User: What chemical problem does this site on the Niallia antibiotic biosynthesis monooxygenase pose for a 78-residue minibinder?

Target: MIIQLVENTVKPGKKEEYIKNAKEFCKANKENVDGCLGAYVLTDSEKEDSVYIVNVWESQERMGSEKAGGIFLKHKASLKPYFVKNETTLLELV

Starting binder: GFEEKVERIVKKARKIKGDKKKAKYLSKALLKLFDAFDKDELSVSGERKTINKILSKVFDDPKARKNMFYIVWANLNS

A model of the two together, with the target as the first chain:
């Protein structure tokens, strides 16, 4: 089980709009991508400009599937313009 | 064009020592490449083929290529 943790540093004044779009992306992953076990949008009480997208994948093959890539491509325009940078951490449940 | 940039990425990645540093470089370089050529002609399948083509020229070990694919993919789809 793979956790894809993405910390997004959002542009000033764009946090609420980014969260809305990120929730739509997460819903699309959960509803359309086999092997997406969960998808979540989180905030950080100490980093007001940070919004996290966390995807939980059954396996690395599911994370790297064409379907998963297709869903991201469909939402890319609603996500990428709203953050100044992001960082991805891959975690494995033991 | 596109193919010249692909070959430049391969040459530069081959000079980098260490898989972690290669992954960082490849993720950044491929993001720029795909953004620059993000027209109706690039599909998810086409992006995957390009990534695998580059990895086949950078890594000799099939297991290392597979592991690197998923690291790069996760960074590109984030």
């Amino acid at each position: 089980m793979i956790i894809q943790l993405v910390e997004n540093t959002v542009k000033p004044g764009k946090k609420e709009e980014y969260i809305k779009n990120a929730k739509e992306f997460c819903k699309a992953n959960k509803e359309n991508v086999d092997g997406c076990l969960g998808a979540y949008v989180l905030t950080d009480s100490e980093k007001e400009d940070s919004v996290y997208i966390v995807n939980v994948w059954e396996s690395q093959e599911r994370m790297g599937s064409e379907k998963a890539g297709g869903i991201f491509l469909k939402h890319k325009a609603s996500l990428k313009p709203y953050f100044v940078k992001n960082e991805t951490t891959l975690l494995e449940l033991v | 064009g596109f193919e010249e940039k692909v070959e430049r990425i391969v040459k530069k990645a081959r000079k980098i020592k260490g898989d972690k540093k290669k992954a960082k470089y490849l993720s950044k370089a491929l993001l720029k490449l795909f953004d620059a050529f993000d027209k109706d002609e690039l599909s998810v399948s086409g992006e995957r083929k390009t990534i695998n083509k580059i990895l086949s020229k950078v890594f000799d070990d099939p297991k290392a290529r597979k592991n690197m694919f998923y690291i790069v993919w996760a960074n590109l789809n984030s």

Reply: The binder must cover a greasy, glycine-rich helical surface while satisfying exposed backbone, nearby acids and lysines, and adjoining strands. All structures and binding outcomes here are computed, not measured.

User: Does F to Y at binder position 69 cost us any binding?

Reply: Yes, predicted binding drops. F69, in helix 4, only grazes the target's G64, and the variant has no reliable pose. The added hydroxyl may lack a partner. The starting design remains the incumbent.

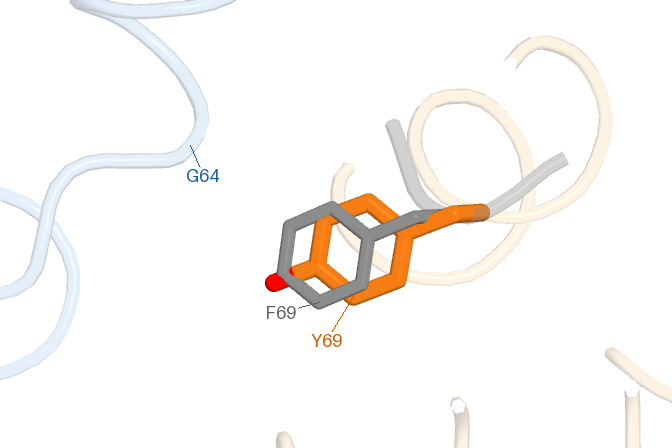
F to Y at 69 near target G64, with the old side chain gray, the new one orange and target residues blue. The close-ups each come from a single predicted structure, whose polar contacts are dashed; some don't hold up in repeat predictions, and the text doesn't count them.

User: Predict the consequence of F to M at position 69 with I to V at 71.

Reply: Probably much weaker engagement. These helix 4 residues only brush the target's G64 and L90, yet the variant cannot be placed confidently. They may support the binder's fold, though this trial cannot separate them.

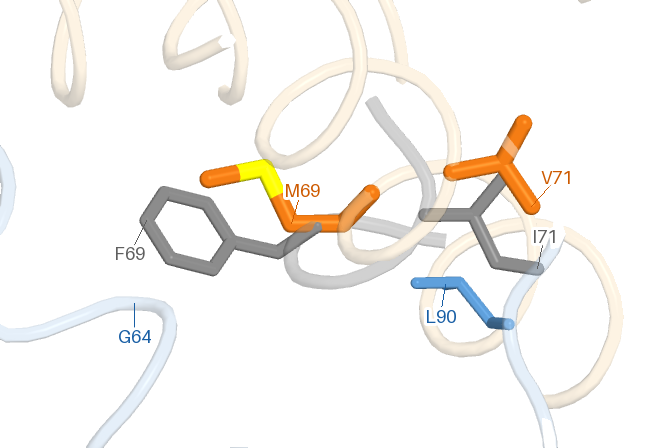
F to M at 69 and I to V at 71, with target G64 and L90.

User: I only have budget for improvements. Does N to H at position 77 qualify?

Reply: It qualifies; predicted binding goes up. This loop residue keeps its backbone hydrogen bond to the target's Q4 and its packing on F72, and now reaches G69. A flat ring plausibly suits the surface a glycine leaves open. H77 joins the incumbent.

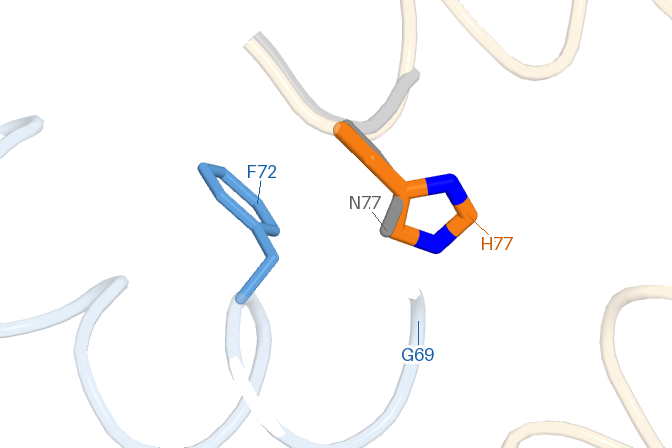
N to H at 77, with target G69 and F72.

User: With R to D at position 48 and Y to R at 70, would binding suffer?

Reply: Yes, severely, in the prediction, and no dependable pose remains. R48 in helix 3 bonds to the target's G64 backbone and pairs with E66, which aspartate would likely repel. Y70 in helix 4 covers the target's Q60, E61, M63 and G64. Either loss could be responsible.

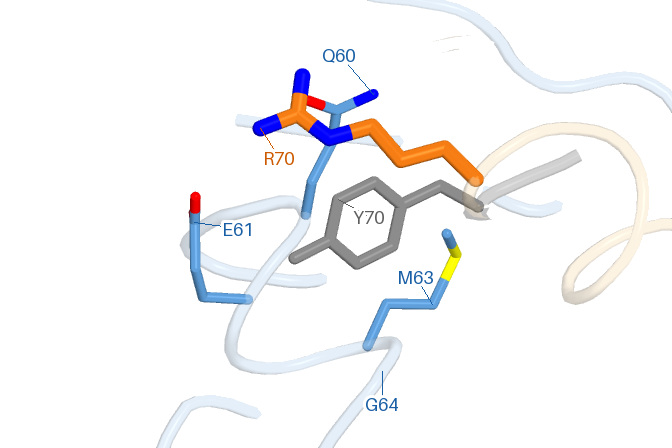
Y to R at 70, laid onto the earlier design's pose, with target Q60, E61, M63 and G64.

User: Is R to K at position 8 worse than the incumbent?

Reply: No, it is predicted to be about equivalent. Neither side chain holds a steady target contact from helix 1, and the charge is conserved. R8 stays.

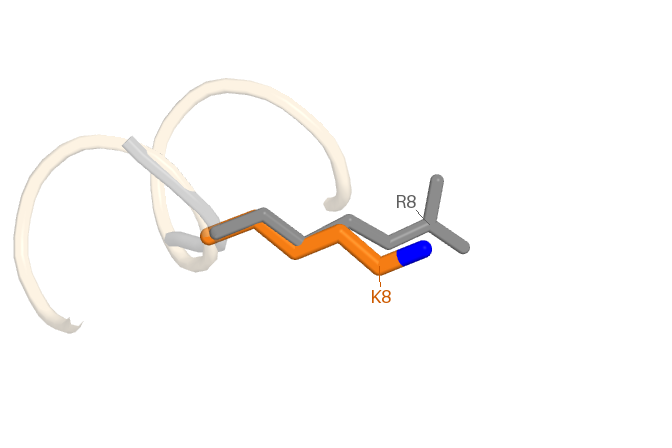
R to K at 8, with no target residue close enough to draw.

User: Would V to D at position 44 with E to Q at 47 mature affinity?

Reply: No, predicted affinity erodes sharply, leaving no trustworthy pose. In helix 3, V44 rests on the target's E66, G69 and L73, and E47 on L73. Burying aspartate beside a glutamate looks costly, but neither substitution is isolated.

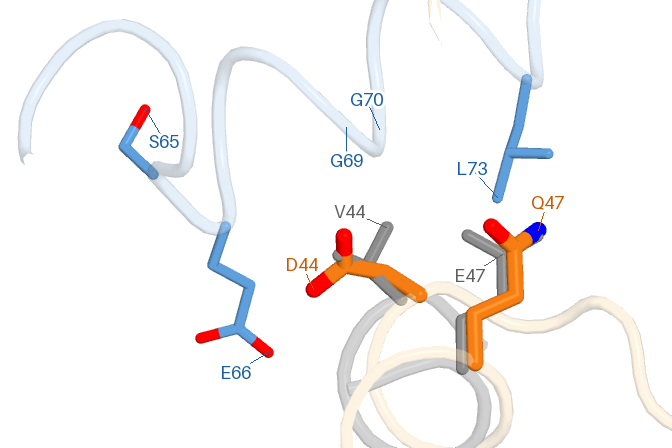
V to D at 44 and E to Q at 47, with target S65, E66, G69, G70 and L73.

User: Does E to L at position 47 with W to L at 73 cost us anything?

Reply: Yes, much of the predicted binding, along with any credible pose. W73 in helix 4 lies on the target's G64 and hydrogen-bonds to the M63 backbone, which leucine's side chain cannot do. Altering E47 against the target's L73 may also contribute.

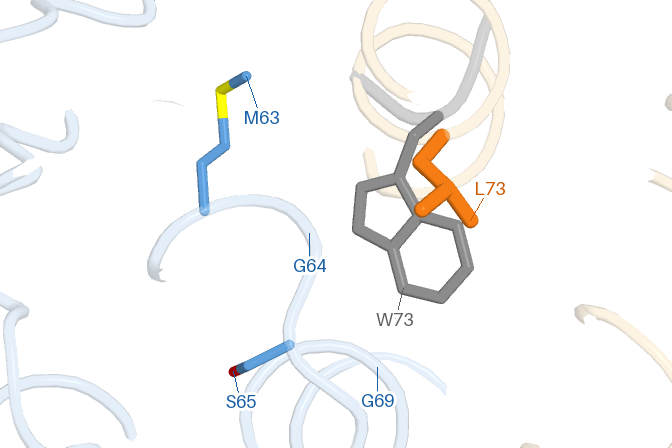
W to L at 73, with target M63, G64, S65 and G69.

User: What do you predict for A to L at position 74?

Reply: Probably far weaker engagement, with no settled pose. A74 in helix 4 nestles against the target's M63 and L90 while its backbone bonds to Q4. Leucine is presumably too bulky there.

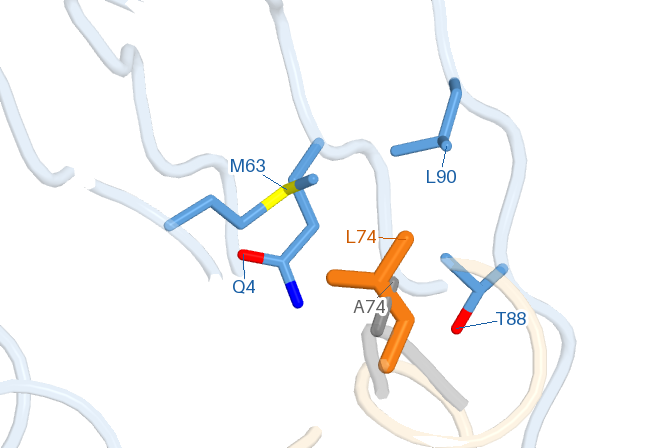
A to L at 74, with target Q4, M63, T88 and L90.

User: Does F to Y at position 2 with K to R at 11 earn a place in my budget?

Reply: It does; predicted binding rises. Neither helix 1 position steadily touches the target before or after, so contacts do not explain the gain. Both substitutions are carried forward.

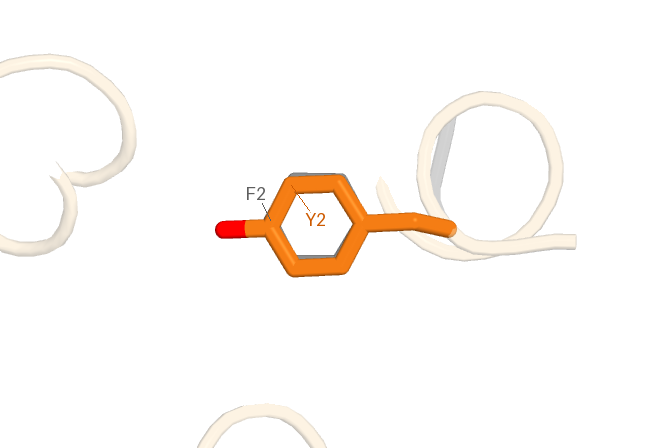
F to Y at 2, with no target residue near enough to show.

User: Would binding suffer from D to T at position 35 with H to Y at 77?

Reply: Yes, it is predicted to suffer. D35 in helix 2 forms salt bridges with the target's K76 and K80, whereas neutral threonine only skims K76. Y77 keeps histidine's contacts and adds the target's G69 and L73. The lost charge may outweigh that packing, or the larger ring may itself fit poorly.

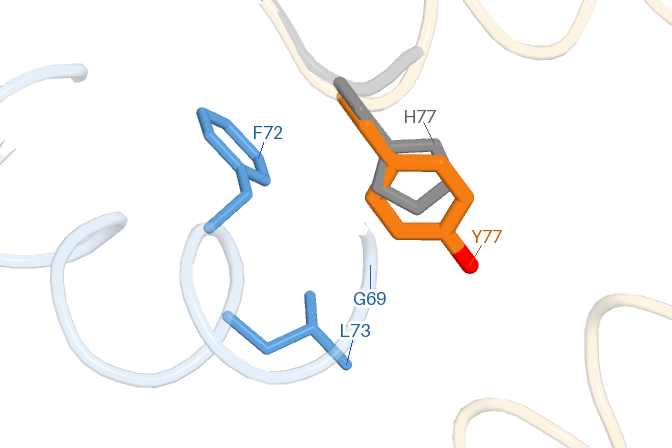
H to Y at 77, with target G69, F72 and L73.

User: Is L to M at position 76 with H to L at 77 worse than the incumbent?

Reply: Yes, far worse by prediction, and its pose is uncertain. L76, ending helix 4, hardly meets the target's F72, while H77 sits against it. Branched leucine may replace a flat, polar side chain badly, though methionine could share the blame.

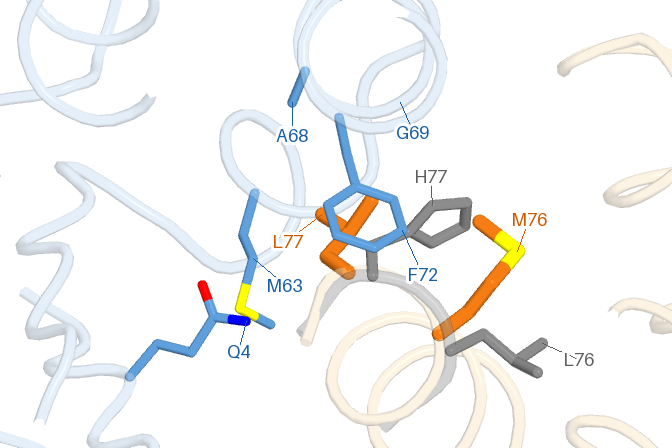
H to L at 77 and L to M at 76, with target Q4, M63, A68, G69 and F72.

User: Is E to S at position 47 affinity-maturing?

Reply: No, modelled affinity falls steeply. E47 leans on the target's L73, which serine does not reach. That is a small contact for such a loss, so serine may also destabilize helix 3.

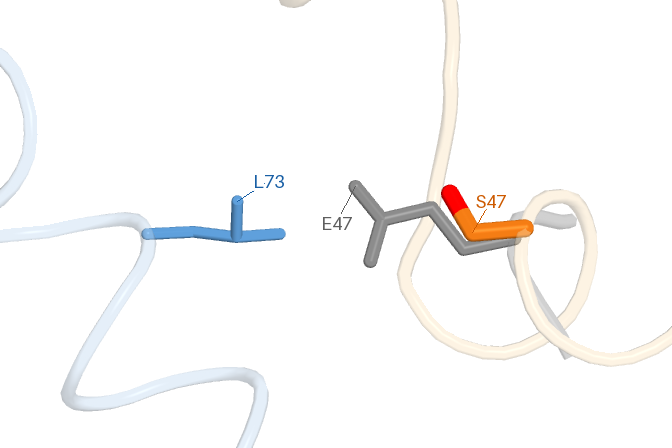
E to S at 47, with target L73.

User: Is there a cost to I to R at position 71?

Reply: No, predicted binding holds. Both residues just graze the target's L90, and arginine's long hydrocarbon stem may stand in for isoleucine. The incumbent keeps I71.

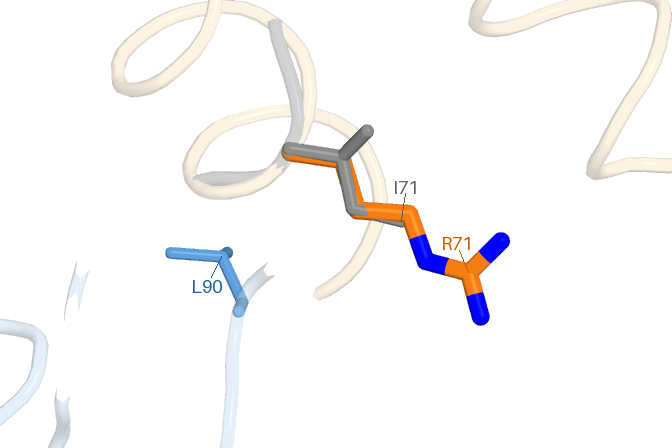
I to R at 71, with target L90.

User: Predict the consequence of R to Y at position 14.

Reply: Probably much stronger engagement. Neither residue holds a target contact from this loop, but the binder's K5 now hydrogen-bonds to the target's N86, and R8 packs and pairs with E87. Binder D35 loses target K76, and binder E47 loses target L73. Tyrosine may act indirectly by repositioning helix 1. This becomes the incumbent.

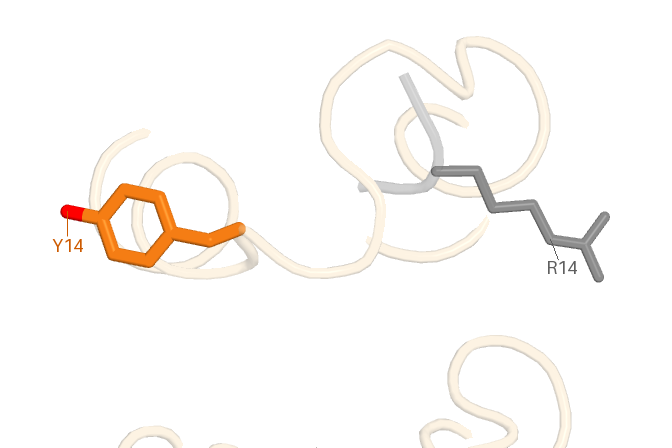
R to Y at 14, with the old binder laid onto the new pose and no target residue close enough to draw.

User: Does I to N at position 71 qualify for the budget?

Reply: It doesn't; predicted binding plunges. The faint touch on the target's L90 persists, but binder K5 and R8 release the strand, while D35 pairs with the target's K76 and K80. Short, polar asparagine may lack the packing that isoleucine and arginine can supply.

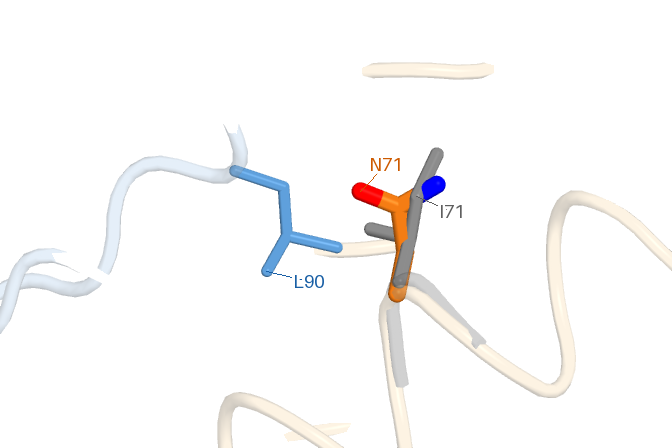
I to N at 71, with target L90.

User: If we made F to A at position 37 and H to N at 77, would binding suffer?

Reply: Yes, predicted binding declines. F37 in helix 2 covers the target's F72, L73 and K76, while alanine keeps only the backbone bond to K76. N77 gives up the target's G69. Both losses plausibly matter.

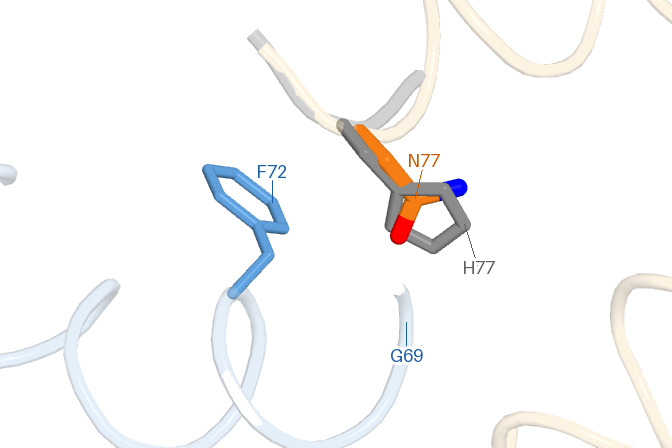
H to N at 77, with target G69 and F72.

User: Is V to I at position 44 worse than the incumbent?

Reply: No, the prediction is about the same. Isoleucine keeps the target's E66, G69 and L73 and adds G70, suggesting room for an extra carbon but no reward. V44 stays.

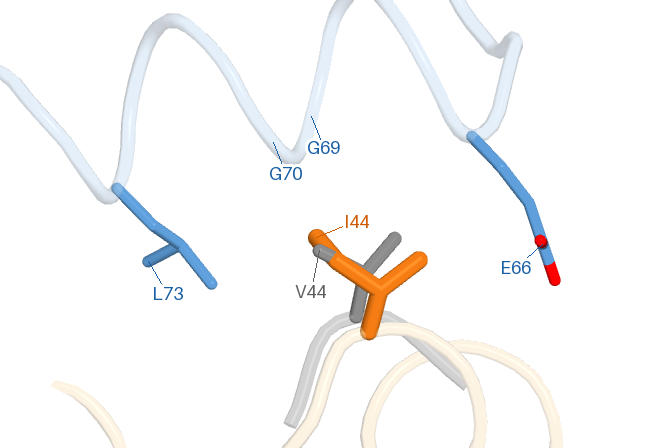
V to I at 44, with target E66, G69, G70 and L73.

User: Would Y to H at position 70 mature affinity?

Reply: No, computed affinity erodes badly. Tyrosine spans the target's Q60, E61, M63 and G64, but histidine reaches only Q60, and binder K5 and R8 lose their strand contacts. The smaller ring seems unable to cover this patch.

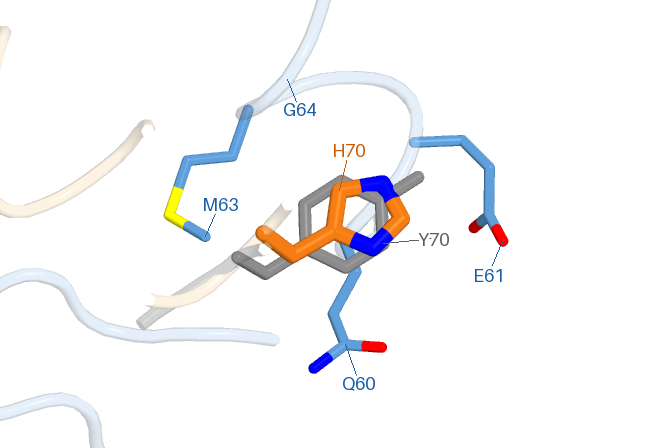
Y to H at 70, with target Q60, E61, M63 and G64.

User: Does D to Y at position 40 with N to G at 75 cost us binding?

Reply: Yes, the predicted loss is large, with no convincing pose. Loop residue D40 pairs with the target's K76, and N75 rests on T88. Tyrosine removes the charge and glycine may loosen helix 4, but their shares are unknown.

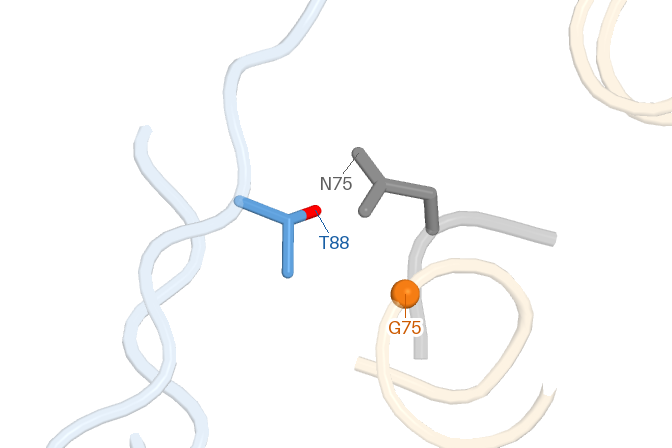
N to G at 75, laid onto the earlier design's pose, with target T88.

User: Which design is best overall, and what does this target want?

Reply: The best carries F to Y at position 2, K to R at 11, R to Y at 14 and N to H at 77. It has a confidently modelled interface and is predicted to bind far better than the start.

Final binder: GYEEKVERIVRKAYKIKGDKKKAKYLSKALLKLFDAFDKDELSVSGERKTINKILSKVFDDPKARKNMFYIVWANLHS

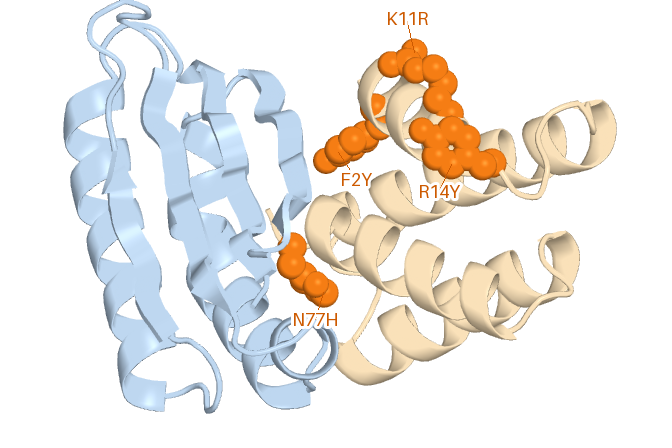
The final complex, with the target pale blue, the binder pale orange and side chains that differ from the start as orange spheres.

The predictions favor large aromatics at binder positions 70 and 73 over the target's M63 and G64, a small alanine at 74, histidine at 77 against F72, and valine or isoleucine at 44. They also favor keeping F37, E47, F69 and a side chain with hydrocarbon bulk at 71, though support for W73 and F37 comes from paired substitutions.

Around that core, the favored model sets binder acids D38 and D40 against the target's K80 and K76, R48 against the G64 backbone, and K66 against E61. Binder K5 and R8 reach the target's N86 and E87 once position 14 is tyrosine.

The predictions disfavor bulk at 74, a smaller ring at 70, short polar residues at 47 or 71, and probably an acid facing the target's E66.